Substitutions in a minibinder against a bacterial mycothiol-dependent maleylpyruvate isomerase metal-binding domain-containing protein

Target sequence: MLDMFLKLDAKTRIPWFGPPMSAVSFATARLMETWAHGQDVVDALDVDRPGTERLRHVAHIGVLARPFSYQVHNKTVPDAAIRVELVSPAGAFWSWGDDETPNRVYGDALDFCLVVTQRRHLADTDLRIEGAAAEEWMTIAQTFAGPAGSGRQPGQFPKKR

Starting binder, 76 residues: QNYFTREFKIGGRSYFLQVRKENFSPESKKLVKRLKELLEEGPEENREEVMEVMEELIESVAENGDDDDDLLILIN

Computed backbone of the complex, before any changes:
Amino acid sequence: MLDMFLKLDAKTRIPWFGPPMSAVSFATARLMETWAHGQDVVDALDVDRPGTERLRHVAHIGVLARPFSYQVHNKTVPDAAIRVELVSPAGAFWSWGDDETPNRVYGDALDFCLVVTQRRHLADTDLRIEGAAAEEWMTIAQTFAGPAGSGRQPGQFPKKR
Amino acid sequence: QNYFTREFKIGGRSYFLQVRKENFSPESKKLVKRLKELLEEGPEENREEVMEVMEELIESVAENGDDDDDLLILIN
Repeated sequence: MLDMFLKLDAKTRIPWFGPPMSAVSFATARLMETWAHGQDVVDALDVDRPGTERLRHVAHIGVLARPFSYQVHNKTVPDAAIRVELVSPAGAFWSWGDDETPNRVYGDALDFCLVVTQRRHLADTDLRIEGAAAEEWMTIAQTFAGPAGSGRQPGQFPKKR
Repeated sequence: QNYFTREFKIGGRSYFLQVRKENFSPESKKLVKRLKELLEEGPEENREEVMEVMEELIESVAENGDDDDDLLILIN
């Protein structure tokens, strides 16, 4: 019992000032906003910014915001399941959704995060999209509150080869 | 899924709240209920308490082992 009380005290949130992990929605929404605005800066400077493993949180928000993405376009989210499979900048495999579905999104986590934050048009990424529900979602995805964003134009930021 | 959702503005900033509370602890459910009441009265008039209750809800979800995926807050 005493060890449990000491452990609980040692795990207080005092050393944690902005935990994206402990408060997924609010703290990670703040992280997503900062990351997306950072992309606007590097795009304006025509400089590349490599992804980091923190992109997992941006991608996770993108997945969770699927119902909102339809709502902001005055649509009802389809009942179809969507599987998302991403490769992280460090080569890790990240996935969301039921594996048994024809609706799928594959690719680099950076590309996915750029699309769902509307910092890239889908045509300027190497994402692979299968199924009508996934195709529709990737054209309307949005991870920021307020009205539907204007997005980017195809070819506005062509992927460098 | 069965989400409670609300769009609102505070100080010119847009918010979107999405909650699936059915499996939340009693403490988190009380905070959701209070948050709903404050938003119905007016988010701008109640801005300080709305922000406090949202922070308390985030903490309660984490501390009580509620599923983080059942709470989403978007901002702009």

The site combined target helices bearing F26, E33, H60, L64 and F68 with a loop around A145. The binder approached it mainly through its second and third strands. All structures and binding outcomes were estimated by computation, and none was measured. Each variant was compared with its parent, the best design up to that point.

(1) I73->Q replaced a third-strand residue that lay against target F26. The variant was predicted to bind far more weakly than the parent. No reliable pose emerged, possibly because a polar amide is a poor substitute for a branched hydrocarbon beside an aromatic ring.

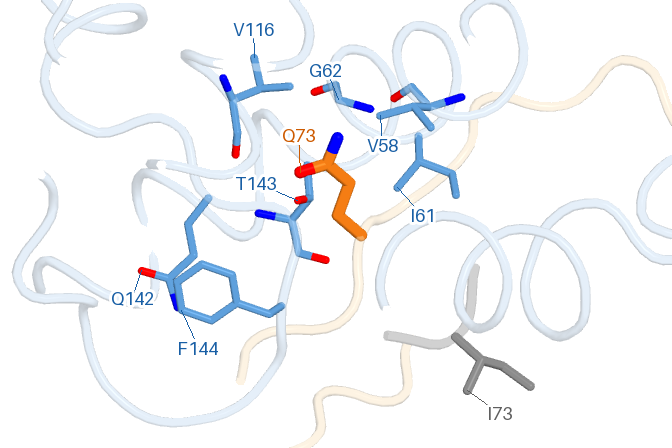
I73->Q overlaid on the parent's pose near target I61, T143 and F144, with the old side chain gray, the new one orange and target residues blue. Only one of the repeated predictions is pictured each time, with dashes for its possible hydrogen bonds; the text goes by what most predictions agree on, which may be fewer bonds.

(2) E59->R reversed the charge of a second-helix residue with no consistent target contact. The computed effect on binding was neutral. Arginine found no lasting partner either, which probably explains the tolerance, although binder I75 gained contact with target A29.

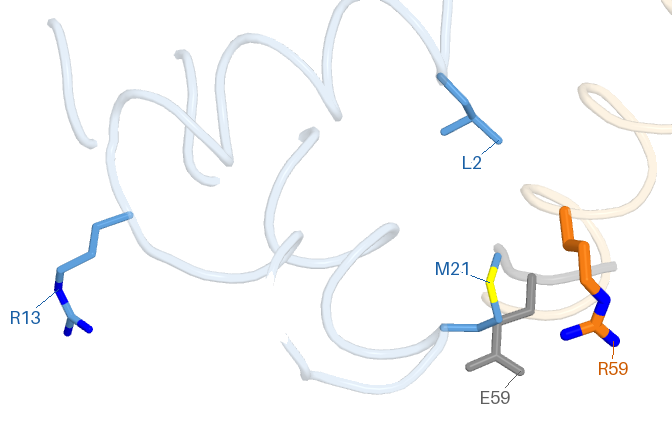
E59->R with target L2, R13 and M21.

(3) I75->L altered a third-strand residue that touched target R30 and formed a backbone-to-backbone hydrogen bond with A145. The modelled complex seemed about as tightly bound as before. Leucine rested against target E33 instead and kept the hydrogen bond, which may matter more than the side chain's branching.

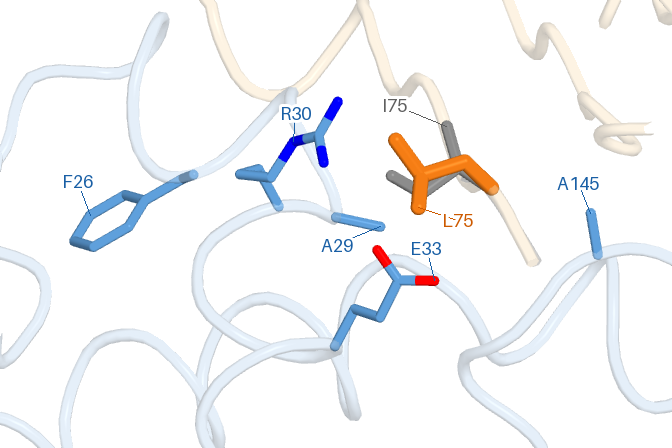
I75->L with target A29, R30, E33 and A145.

(4) E63->L, L74->Q and N76->R were combined. Second-helix E63 had no consistent target contact. In the third strand, L74 met target F68, T143 and A145, while N76 touched F144 and hydrogen-bonded to the A145 backbone. Much weaker binding was predicted, and no pose could be assigned with confidence. Lost nonpolar packing or a lost hydrogen bond could be responsible, but the substitutions were not separated.

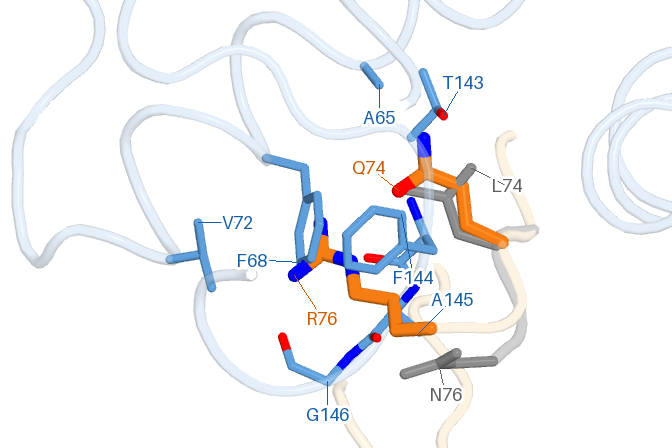
L74->Q and N76->R overlaid on the parent's pose near target F68, F144 and A145.

(5) T5->Q lengthened a first-strand residue that grazed target Q71. The predicted effect was neutral. Glutamine made similarly marginal contact, apparently adding little, while binder D68 came to touch target S22.

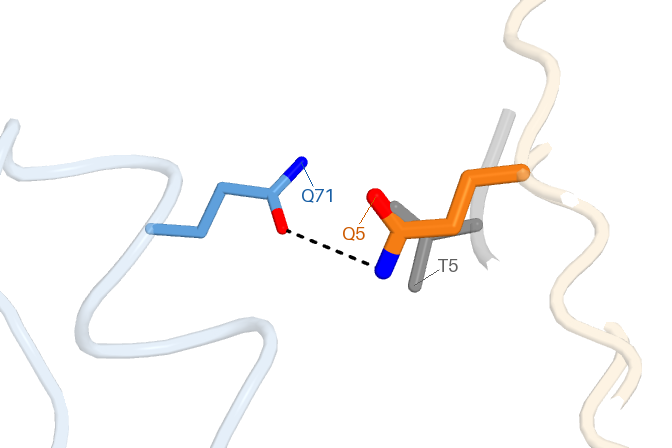
T5->Q with target Q71.

(6) L74->W enlarged the leucine lying against target F68, T143 and A145. The complex seemed far more loosely bound in the prediction and had no dependable pose. The rigid indole was probably too bulky for the space between the target's helix and loop.

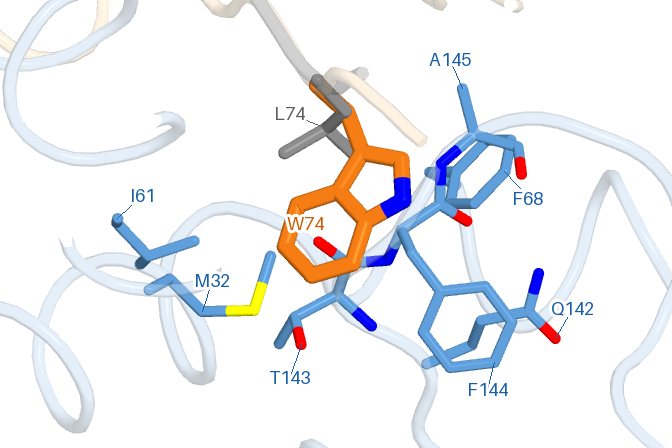
L74->W overlaid on the parent's pose near target F68, T143 and A145.

(7) L74->Y placed a phenol ring at the same position. This variant was expected to bind much more weakly than the parent and also lacked a reliable pose. Together with tryptophan, it suggested that the space suits a compact aliphatic side chain better than a large ring.

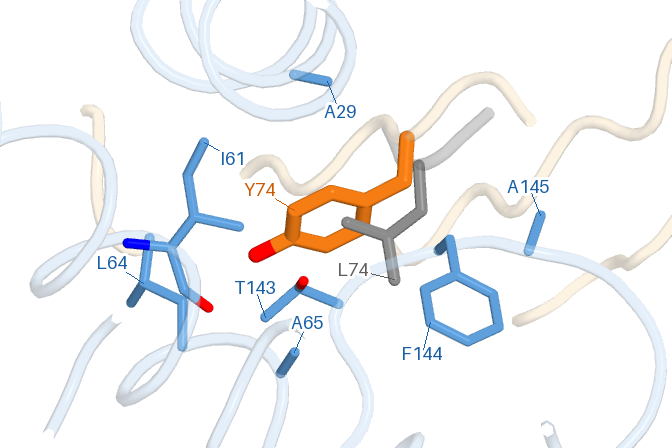
L74->Y overlaid on the parent's pose near target A65, T143 and A145.

(8) L72->Q changed a third-strand residue packed against target L64 and A65. The computed effect was a large reduction in binding, without a credible pose. Those nonpolar side chains offer an amide no hydrogen-bonding partners, which likely made glutamine costly to bury.

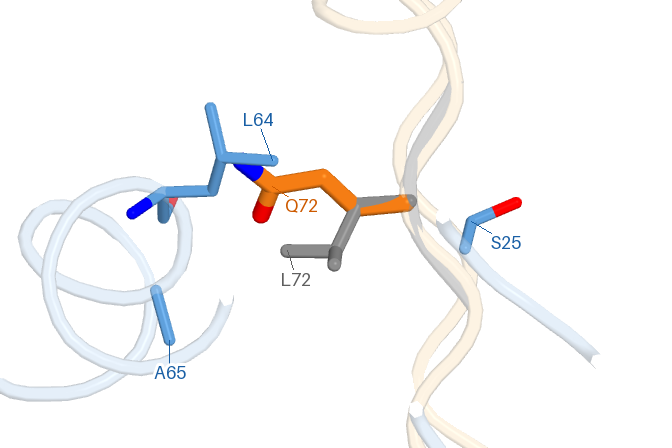
L72->Q overlaid on the parent's pose near target S25, L64 and A65.

(9) Y15->R replaced a second-strand residue that only brushed target A145. The modelled complex seemed far more loosely bound, and its pose was uncertain. So slight a contact did not explain the loss; the tyrosine may have supported the binder's own fold.

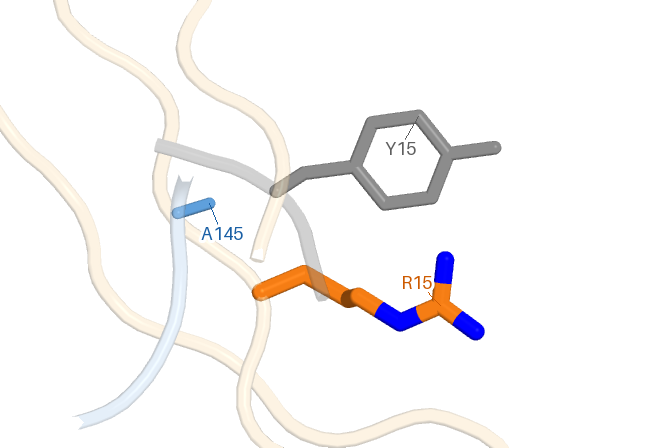
Y15->R overlaid on the parent's pose near target A145.

(10) S14->W enlarged a second-strand residue touching target A145. The variant was predicted to bind more strongly and became the parent. Tryptophan extended across target A145, G146 and P147, and binder Y15, M51 and M54 gained contact with target F26. A flat ring plausibly suits this loop, where small residues leave the backbone accessible and proline offers a nonpolar face.

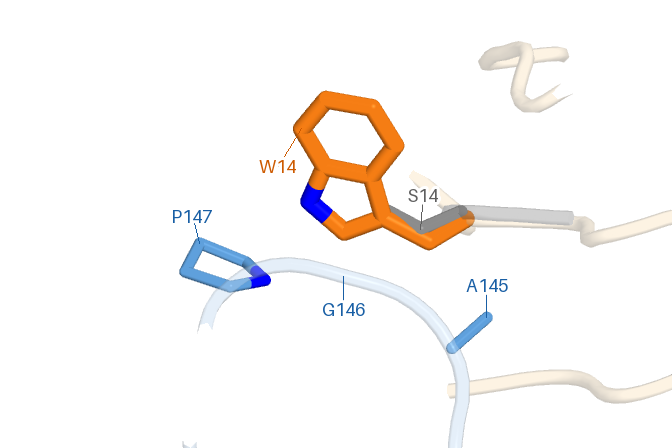
S14->W with target A145, G146 and P147.

(11) D69->Y altered a binder loop residue that hydrogen-bonded to target H60 and touched K11 and L64. The predicted effect was a large reduction in binding. Tyrosine lay against H60 and L64 but lost the hydrogen bond and the K11 contact, and binder F16 separated from target Q71. Ring packing apparently could not replace a short carboxylate beside histidine and lysine.

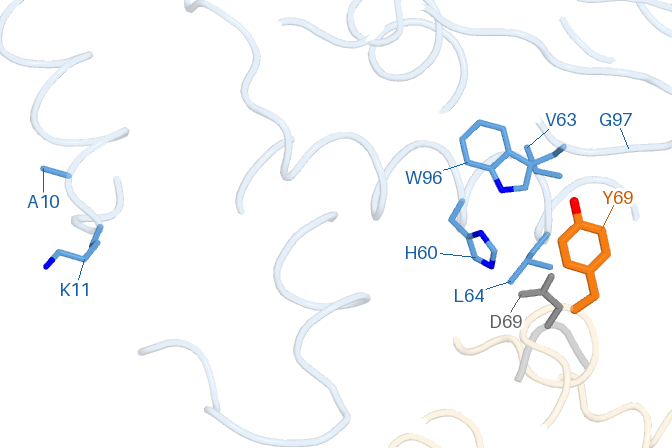
D69->Y with target K11, H60 and L64.

(12) F16->I, Q18->Y and N76->Q were combined. In the second strand, F16 contacted target F68 and Q71, while Q18 touched P67 and hydrogen-bonded to the L64 backbone. N76 met target F144 and bonded to the A145 backbone. The computed complex seemed much more loosely bound and had no trustworthy pose. Disturbing both amides that bonded to the target backbone was a possible cause, although no substitution was isolated.

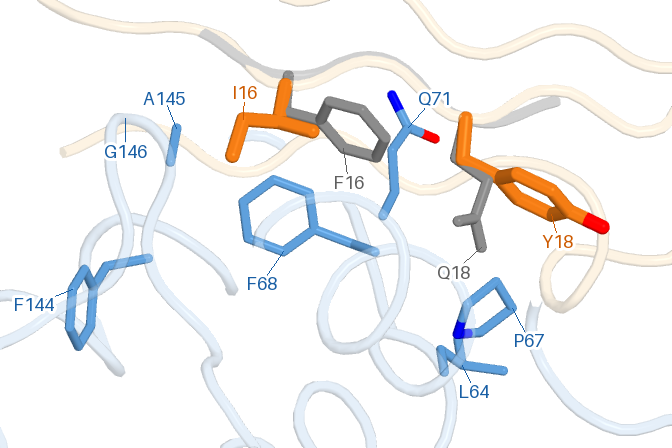
Q18->Y and F16->I overlaid on the parent's pose near target L64, P67, F68 and Q71.

(13) T5->E, E59->W and I75->L were combined. T5 grazed target Q71, E59 had no regular partner, and I75 touched target A29, R30 and E33 while bonding to the A145 backbone. Far weaker binding was predicted. Binder E5 hydrogen-bonded to Q71, W59 skimmed target A23, and L75 lost only the E33 contact. Elsewhere, binder F16 left Q71 and Q18 lost its bond to the target L64 backbone. These losses may have outweighed the new bond, but could not be traced to one substitution.

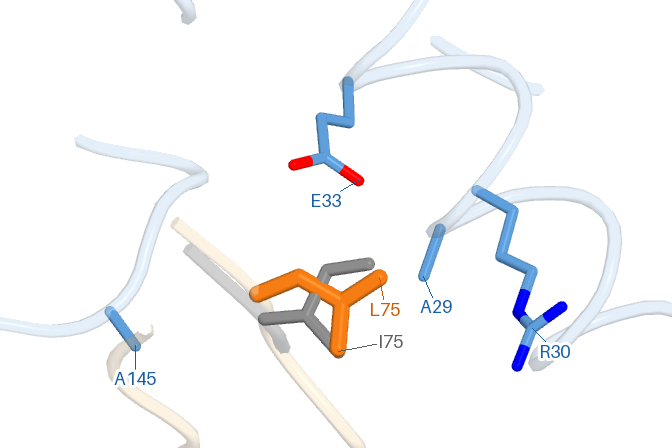
I75->L with target A29, R30, E33 and A145.

(14) T5->I, E7->N and M51->F were combined. In the first strand, T5 grazed target Q71 and E7 hydrogen-bonded to the G146 backbone; second-helix M51 touched target F26. The computed effect was an improvement, and all three were carried forward. In a shifted pose, I5 packed against target P67, F68 and Q71 and formed a backbone hydrogen bond to Q71. N7 kept the G146 bond and packed against F68 and G146. Binder Q18 gained a bond to the F68 backbone, and F16 traded Q71 for A145. Binder Y15, M54 and the new F51 no longer held target F26. Closer first-strand packing around F68 plausibly drove the gain, though individual contributions were unresolved.

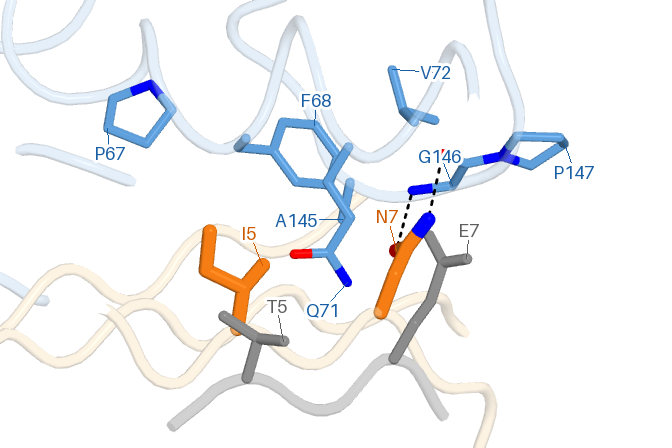
E7->N and T5->I with target P67, F68, Q71 and G146.

(15) E55->D shortened a second-helix residue with no consistent target contact. The modelled complex seemed just as tightly bound, and the parent was retained. Aspartate formed a salt bridge with target R13 and touched P20. An exposed ion pair may gain little over the hydration it replaces.

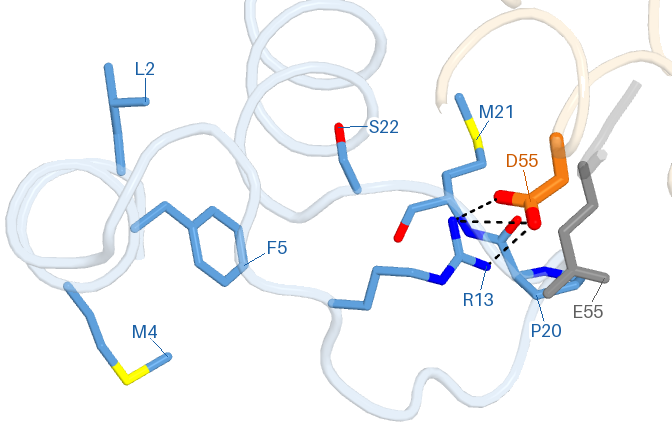
E55->D with target R13, P20 and M21.

(16) F16->A removed the second-strand ring that contacted target F68 and A145. The variant was predicted to bind far more strongly and was adopted. Alanine still reached both residues. Binder L74 regained its packing against them, and I75 recovered its backbone hydrogen bond with A145. In the shifted pose, the ring had probably crowded the interface and kept the third strand from seating fully.

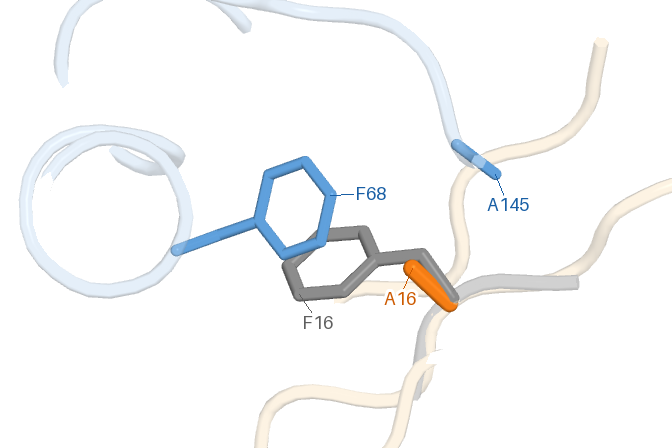
F16->A with target F68 and A145.

Variant 16 was the best design overall, carrying T5->I, E7->N, S14->W, F16->A and M51->F. It had a confidently modelled interface and was predicted to bind far more strongly than the starting binder.

Final sequence: QNYFIRNFKIGGRWYALQVRKENFSPESKKLVKRLKELLEEGPEENREEVFEVMEELIESVAENGDDDDDLLILIN

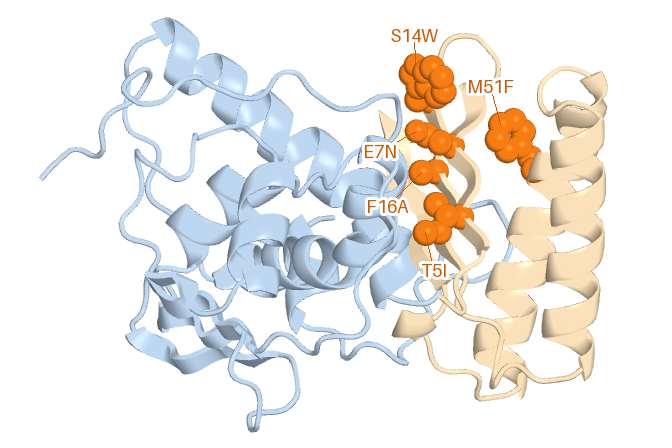
The final complex, with the target pale blue, the binder pale orange and side chains that differ from the start shown as orange spheres.

For this target, the predictions favored compact nonpolar residues in the binder's third strand: L72 against target L64 and A65, L74 against F68 and the T143–A145 loop, and isoleucine or leucine at 75, with its backbone bonded to A145. They favored a broad ring at binder position 14 over target A145–P147, but a small side chain at 16, beside F68. Binder I5 and N7 added packing around F68, although their benefit was seen only in combination.

The favored design also retained polar links from binder D69 to target H60, from binder R13 to target E33, and from binder Q18 and N76 to the target backbone. Of these, only D69 was varied alone. The predictions disfavored glutamine at binder positions 72 and 73, large aromatics at 74, tyrosine at 69 and arginine at 15. Exchanging one charged residue for another at 55 or 59 offered no predicted advantage.